# Swapping side chains on a minibinder for HrpB1

The target is HrpB1, a type III secretion protein from Burkholderiales.

Target sequence: MDPTFHRKPFVRALIEIVSLGITHKRTEDAETVLVAVRQLRPHLTELDTFEAWIAISRGHWHDAIRTLNNLDANTRNWSLGRALMAFCQFAVGDPAWSVSANEVIEGDSTQEARSLVRLLLGKDVNVGEPEPEAPAATSFADYDPRSLPHAPLLRA

Starting minibinder: LSILEMAKDLAKVAGNPKKLKRLLKKLVRKYDKLENMSPIERALYRAQERMIRKLFGPDPDDDD

Structure prediction before any mutation:
Amino acid sequence: MDPTFHRKPFVRALIEIVSLGITHKRTEDAETVLVAVRQLRPHLTELDTFEAWIAISRGHWHDAIRTLNNLDANTRNWSLGRALMAFCQFAVGDPAWSVSANEVIEGDSTQEARSLVRLLLGKDVNVGEPEPEAPAATSFADYDPRSLPHAPLLRA
Amino acid sequence: LSILEMAKDLAKVAGNPKKLKRLLKKLVRKYDKLENMSPIERALYRAQERMIRKLFGPDPDDDD
């Protein structure tokens, strides 16, 4: 393996294009690059957060929750992880999302984690939507029903 | 467009941090115009940026 690939600039660049792929719903390609990143940084457990991002982009909410729960151990000092948990729980209708969201609000959390939770807790979920009839659904593009697996496979 | 081809192109210049950064910026500008993101998508994107900054430190002198 070329030692140049282990240097921070290249590893960071790969993670940046993983993020780009997640944003553009190219999650299979993003996952392939993430595998390469994990080979370059096998001890970087924070990469599991990017696996959760991929699951979220796919609408695989329970897979994301499972991944985030596995991060819960001793590496879950992340307010972002709690915010992502709240988001996924909200997406599946699990009322525990409010507990996760309040932990972010009450704790010492990053601005990014607070912003995510604020969108879930506040009435701003519908800000900018033209139709007032679809209460939160229209502001959650990644909550699109088409991204949910078939009902019998919700657990799988 | 292919994320895998981006990775291959980045690997070709991995030994030159300046070229690597320039290529990455070009790819991001070309393929990700984020002004049309929903509030949730934007929040998720900013959280990804925060994660990257946490993992690798601040931007290179904050003037990429």
């Amino acid at each position: 393996m070329d030692p140049t690939f282990h240097r921070k600039p290249f590893v960071r660049a790969l993670i940046e294009i993983v993020s780009l792929g997640i944003t553009h719903k190219r999650t299979e390609d993003a996952e392939t690059v993430l595998v390469a990143v994990r080979q370059l940084r096998p001890h970087l457990t924070e990469l599991d957060t990017f696996e959760a991002w991929i699951a979220i982009s796919r609408g695989h909410w329970h897979d994301a929750i499972r991944t985030l729960n596995n991060l819960d151990a001793n590496t879950r000092n992340w307010s972002l992880g709690r915010a992502l948990m709240a988001f996924c729980q909200f997406a599946v209708g699990d009322p525990a999302w409010s507990v996760s969201a309040n932990e972010v609000i009450e704790g010492d959390s990053t601005q990014e984690a607070r912003s995510l939770v604020r969108l879930l807790l506040g009435k701003d979920v519908n800000v900018g939507e033209p139709e007032p009839e679809a209460p939160a659904a229209t502001s959650f593009a990644d909550y699109d029903p088409r991204s949910l697996p078939h009902a019998p496979l919700l657990r799988a | 467009l292919s994320i895998l081809e981006m990775a291959k192109d980045l690997a070709k210049v991995a030994g030159n941090p300046k070229k690597l950064k320039r290529l990455l910026k070009k790819l991001v500008r070309k393929y990700d115009k984020l002004e049309n993101m929903s509030p949730i998508e934007r929040a998720l994107y900013r959280a990804q940026e925060r994660m990257i900054r946490k993992l690798f430190g601040p931007d290179p002198d904050d003037d990429d």

Every structure and outcome here comes from comparing computed models, and none is a measurement.

## 1. p.Leu10Phe

So here's the deal with p.Leu10Phe: it is predicted to bind worse than the starting design, our baseline. Both side chains reach from the binder's first helix to target Ala13 and Ile17. With Phe, though, the binder shifts: its Ile3 loses Ile17, and its Leu20 and Leu24 lose Ala13. The ring is probably too bulky, and Leu10 stays.

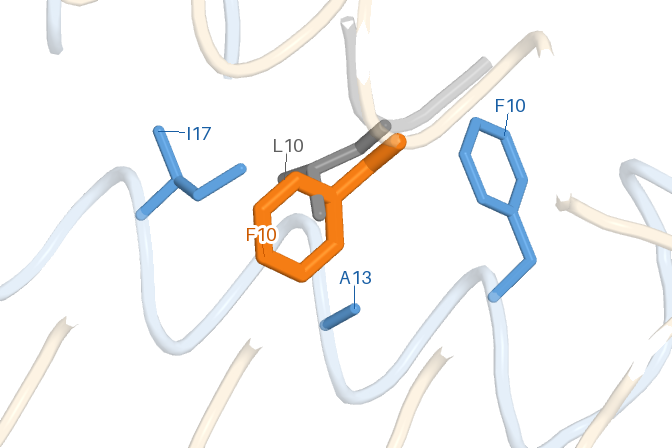
p.Leu10Phe, with the old side chain gray, the new one orange, and target Phe10, Ala13 and Ile17 blue. Here and below, any dashes link polar atoms that lie close in one sampled model; the description keeps to bonds found in a majority of the models.

## 2. p.Leu4Phe/p.Ile40Arg/p.Ile52Val

The predicted outcome of p.Leu4Phe/p.Ile40Arg/p.Ile52Val is a large loss of binding. Each position gives up target contacts: Phe4 loses Asp29, Arg40 loses Leu119 and Phe140, and the shorter Val52 loses Glu16. Putting a charge on the greasy patch around target Phe87 may hurt, but no swap can be singled out. The baseline stands.

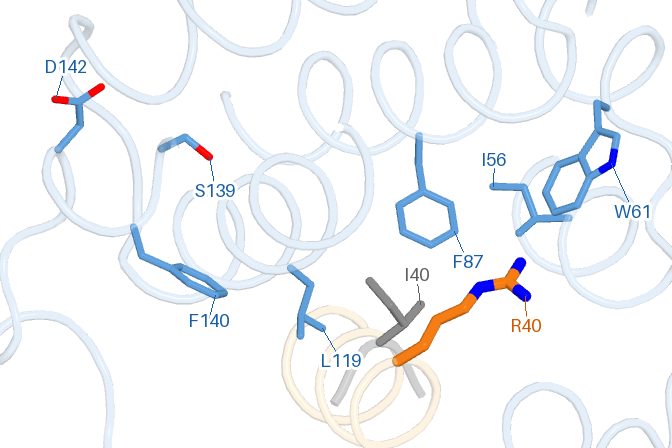
p.Ile40Arg beside target Phe87, Leu119 and Phe140.

## 3. p.Leu44Asn

The complex with p.Leu44Asn is modelled as tighter than the baseline. In the binder's third helix, Leu44 rests against target Leu116, whereas Asn44 hydrogen-bonds to target Trp53. Tryptophan is largely hydrophobic but has a polar NH, which may be why a small amide suits this spot. Asn44 joins the baseline.

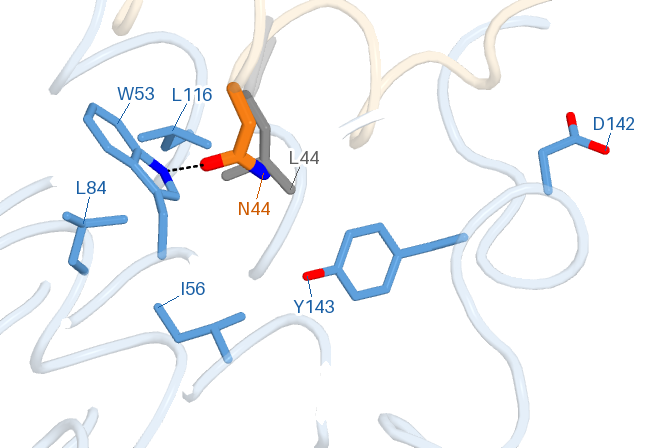
p.Leu44Asn beside target Trp53 and Leu116.

## 4. p.Ile40Val/p.Asn44Ser/p.Leu55Lys

Here's the deal with p.Ile40Val/p.Asn44Ser/p.Leu55Lys: predicted binding is far worse. Val40 trades target Leu119 for Leu116, and Ser44 touches target Trp53 without the hydrogen bond. Lys55 adds a salt bridge to target Glu46, so a new charge pair is no guarantee of a better design. None of these swaps is kept.

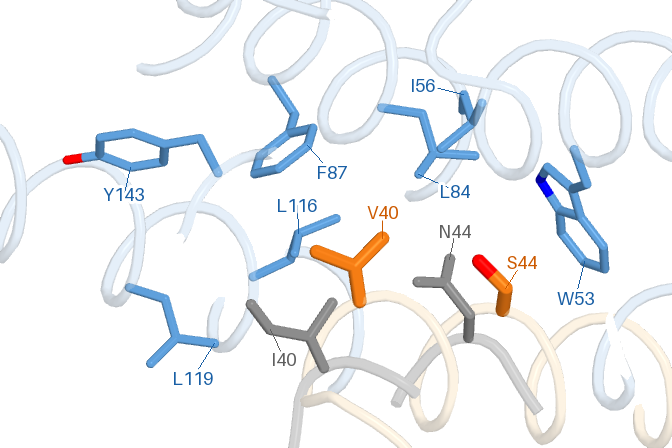
p.Ile40Val/p.Asn44Ser beside target Trp53, Phe87, Leu116 and Leu119.

## 5. p.Met6Leu

The outcome of p.Met6Leu for predicted binding is essentially no change. Met6, in the first helix, leans on target Ile17, while Leu only grazes Ile17 and Leu20. A new backbone hydrogen bond between binder Ile3 and target Asp29 may offset the looser packing. Met6 stays.

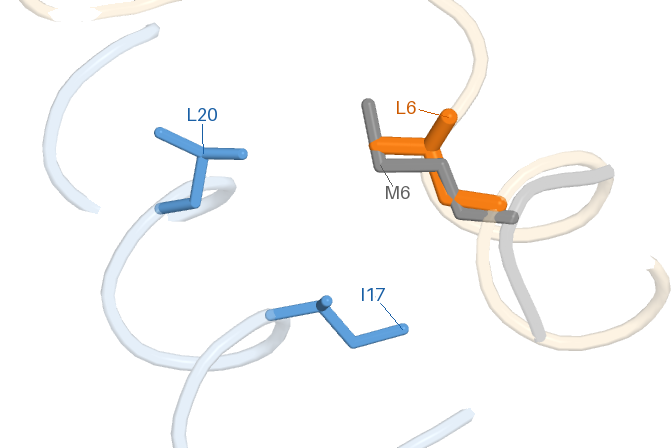
p.Met6Leu beside target Ile17 and Leu20.

## 6. p.Ala11Thr

The p.Ala11Thr complex is computed to be about as tight as the baseline. Either residue sits in the first helix against target Phe5 and Phe10. Those rings seem to have room for threonine without rewarding it, and Ala11 remains.

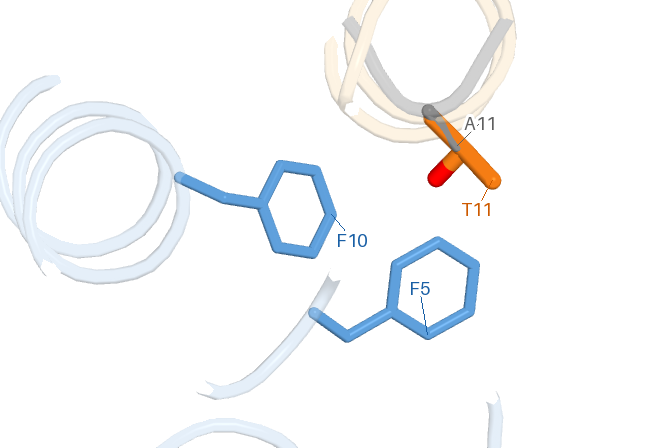
p.Ala11Thr beside target Phe5 and Phe10.

## 7. p.Ser38Thr/p.Ile40Gln/p.Ile52Tyr

The story with p.Ser38Thr/p.Ile40Gln/p.Ile52Tyr is far weaker predicted binding. The binder can no longer be placed reliably, so there are no new contacts to interpret. In the baseline, loop residue Ser38 has no lasting partner, Ile40 meets target Phe87 and Leu119, and Ile52 nestles among target Arg12, Ile15, Glu16 and Phe50. Polarity at 40 and bulk at 52 are both plausible culprits. The set is dropped.

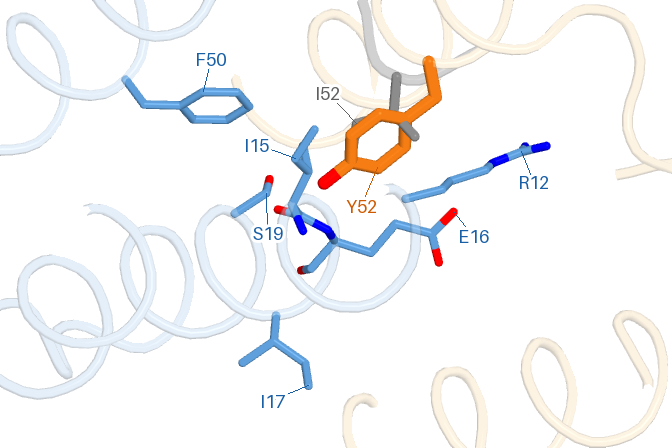
p.Ile52Tyr beside target Arg12, Ile15, Glu16 and Phe50.

## 8. p.Ile40Glu/p.Glu41Arg/p.Ala47Trp

The predicted outcome of p.Ile40Glu/p.Glu41Arg/p.Ala47Trp is a large drop in binding. Glu40 lets go of target Phe87 and Leu119, Arg41 merely skims the target around Lys25, and Trp47 meets the same partners as Ala. The binder shifts, breaking its hydrogen bonds to target Trp53 and His24. Either a charge on hydrophobic surface or an oversized ring could be responsible, and the baseline holds.

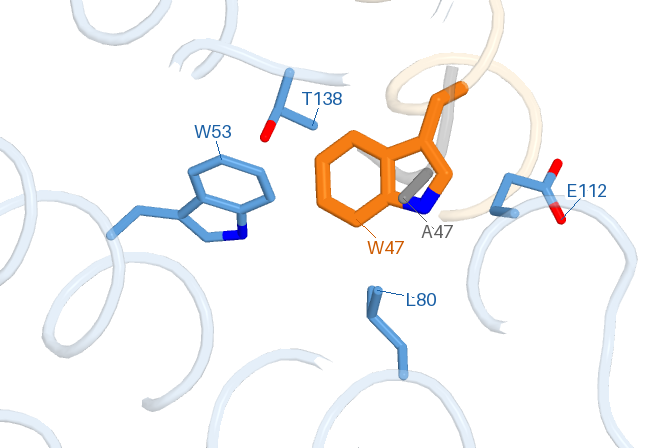
p.Ala47Trp beside target Trp53, Leu80 and Glu112.

## 9. p.Glu49Arg

The p.Glu49Arg complex is predicted to hold more tightly than the baseline. Glu49, in the third helix, has no consistent partner, but Arg49 forms a salt bridge with target Glu16. Binder Tyr45 also settles against target Ser19. Offering the target's acid a long, positive side chain in place of another acid probably explains the gain. Arg49 is carried forward.

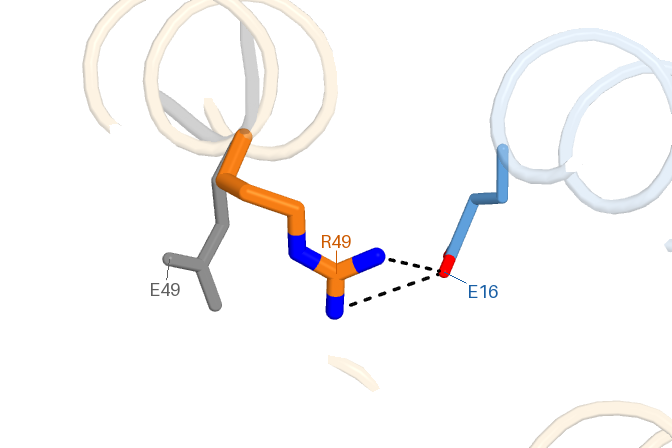
p.Glu49Arg beside target Glu16.

## 10. p.Met51Leu

So here's the deal with p.Met51Leu: it is expected to bind about the same. Both side chains reach from the third helix to target Glu46, Thr49 and Phe50, suggesting that either medium-sized hydrophobic residue will do. The baseline keeps Met51.

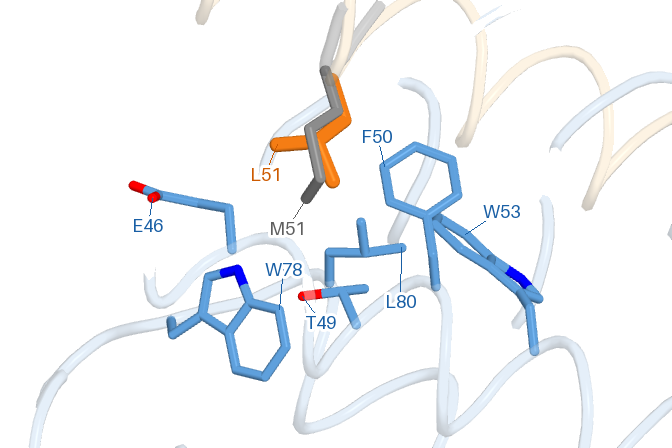
p.Met51Leu beside target Glu46, Thr49 and Phe50.

## 11. p.Leu20Thr

The outcome of p.Leu20Thr for modelled binding is no real change. In the binder's second helix, Leu20 covers target Pro9 and Phe10, while the smaller Thr reaches only Pro9. Binder Lys21 now touches Pro9 too, perhaps compensating. The swap is not kept.

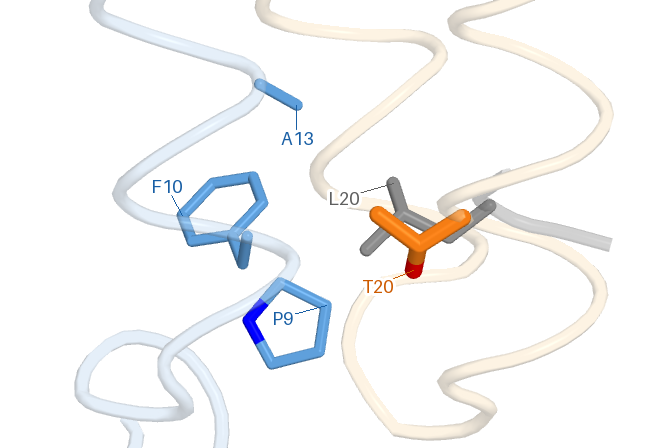
p.Leu20Thr beside target Pro9, Phe10 and Ala13.

## 12. p.Pro58Glu

The p.Pro58Glu complex roughly matches the baseline in predicted tightness. From the binder's tail, Pro and Glu alike only brush target Arg12. No salt bridge forms despite the opposite charges, possibly because the loop does not hold Glu in position. Pro58 stays.

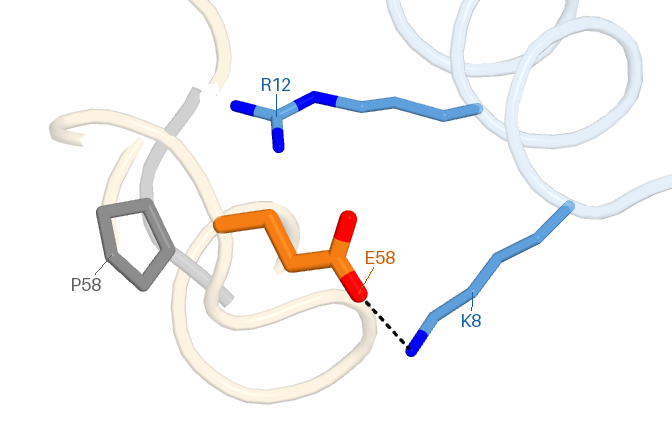
p.Pro58Glu beside target Lys8 and Arg12.

## 13. p.Asp32Gly/p.Pro39Lys/p.Ala47Leu

Here's the deal with p.Asp32Gly/p.Pro39Lys/p.Ala47Leu: it is predicted to bind better. Gly32, like Asp, hardly meets target Leu20, while Lys39 makes fuller contact with target Leu119 than Pro does. Leu47 retains target Trp53, Leu80 and Glu112 and extends to Leu84 and Ala113. Filling that largely hydrophobic space is an appealing explanation, though Leu47 is never tested alone. All three swaps enter the baseline.

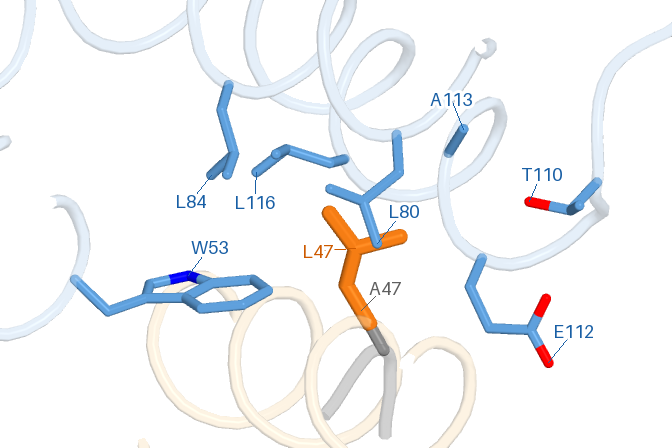
p.Ala47Leu beside target Trp53, Leu80, Leu84, Glu112 and Ala113.

## 14. p.Leu24Arg/p.Lys39Pro/p.Gln48Met

The outcome of p.Leu24Arg/p.Lys39Pro/p.Gln48Met is little change in predicted binding. Arg24 gains a salt bridge to target Glu16 but sits near the like charge of target Arg12. Pro39 keeps target Leu119, and Met48 gives up the hydrogen bond to target Ser19 while adding contact with Ile22. Gains and losses may cancel, and the baseline is unchanged.

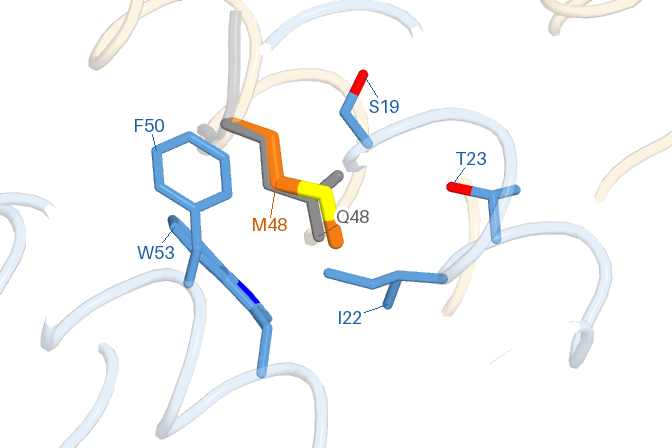
p.Gln48Met beside target Ser19, Ile22, Phe50 and Trp53.

## 15. p.Ile3Val

The p.Ile3Val complex is modelled as about as tight as the baseline. At the start of the first helix, the shorter Val keeps target Ile17 and Asp29 but loses Leu20 and Gly21. Those lost contacts may matter little, or a new one between binder Leu10 and target Phe10 may cover for them. Ile3 remains.

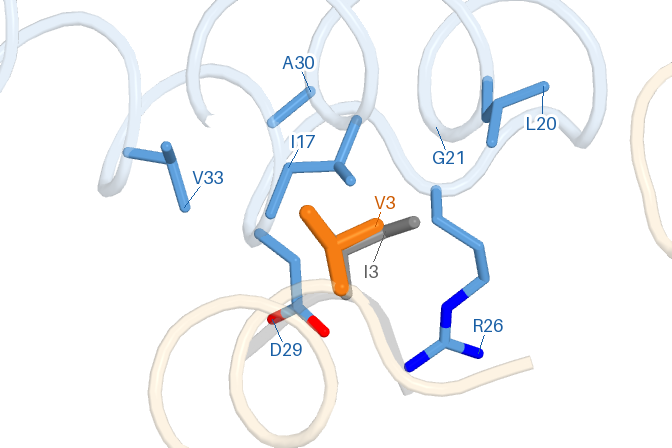
p.Ile3Val beside target Ile17, Leu20, Gly21 and Asp29.

## 16. p.Lys39Pro/p.Gln48Arg/p.Leu55Ile

The story with p.Lys39Pro/p.Gln48Arg/p.Leu55Ile is much the same predicted binding as the baseline. Pro39 still meets target Leu119, and Ile55 keeps target Leu44 and Glu46. Arg48 preserves the hydrogen bond to target Ser19 and adds bonds to its backbone and to target Thr23. The contacts don't explain why this brings no gain. The swaps are left out.

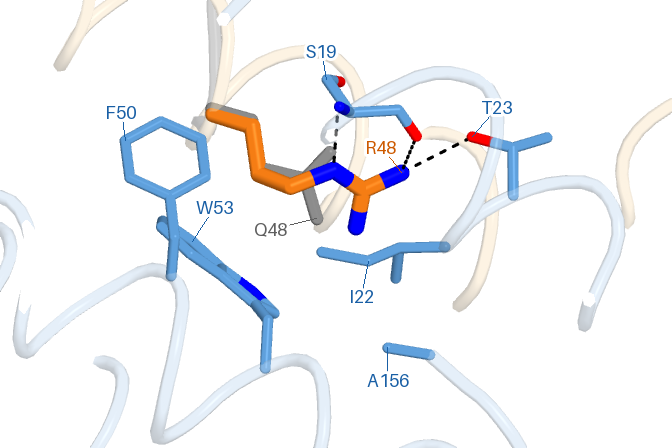
p.Gln48Arg beside target Ser19, Ile22, Thr23 and Trp53.

## What HrpB1 wants from a binder

The best design, from trial 13, carries p.Asp32Gly/p.Pro39Lys/p.Leu44Asn/p.Ala47Leu/p.Glu49Arg and is predicted to bind far better than the start.

Final sequence: LSILEMAKDLAKVAGNPKKLKRLLKKLVRKYGKLENMSKIERANYRLQRRMIRKLFGPDPDDDD

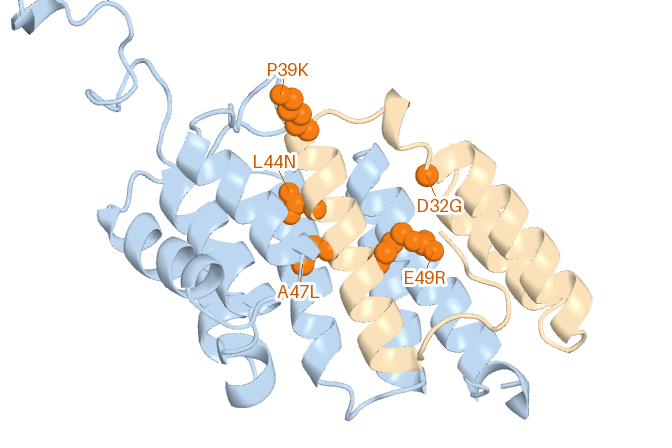
The final complex, with the target pale blue, the binder pale orange, and side chains that differ from the start as orange spheres.

The predictions favor a third helix that mixes hydrophobic packing with well-placed polar groups. The clearest preferences, each tested alone, are Asn44 for a hydrogen bond to target Trp53 and Arg49 for a salt bridge to target Glu16. Evidence from combined swaps supports Ile40 against target Phe87, Leu47 against target Leu80 and Leu84, and Ile52 against target Ile15 and Phe50. In the first helix, Leu10 is favored over Phe beside target Ala13 and Ile17.

Binder positions 3, 6, 11, 20, 51 and 58 tolerate the alternatives tried, and 48 appears to accept other long side chains. The predictions argue against making position 40 smaller, polar or charged, shrinking 52, or putting large rings at 47 or 52, although each of those changes is seen only alongside other swaps.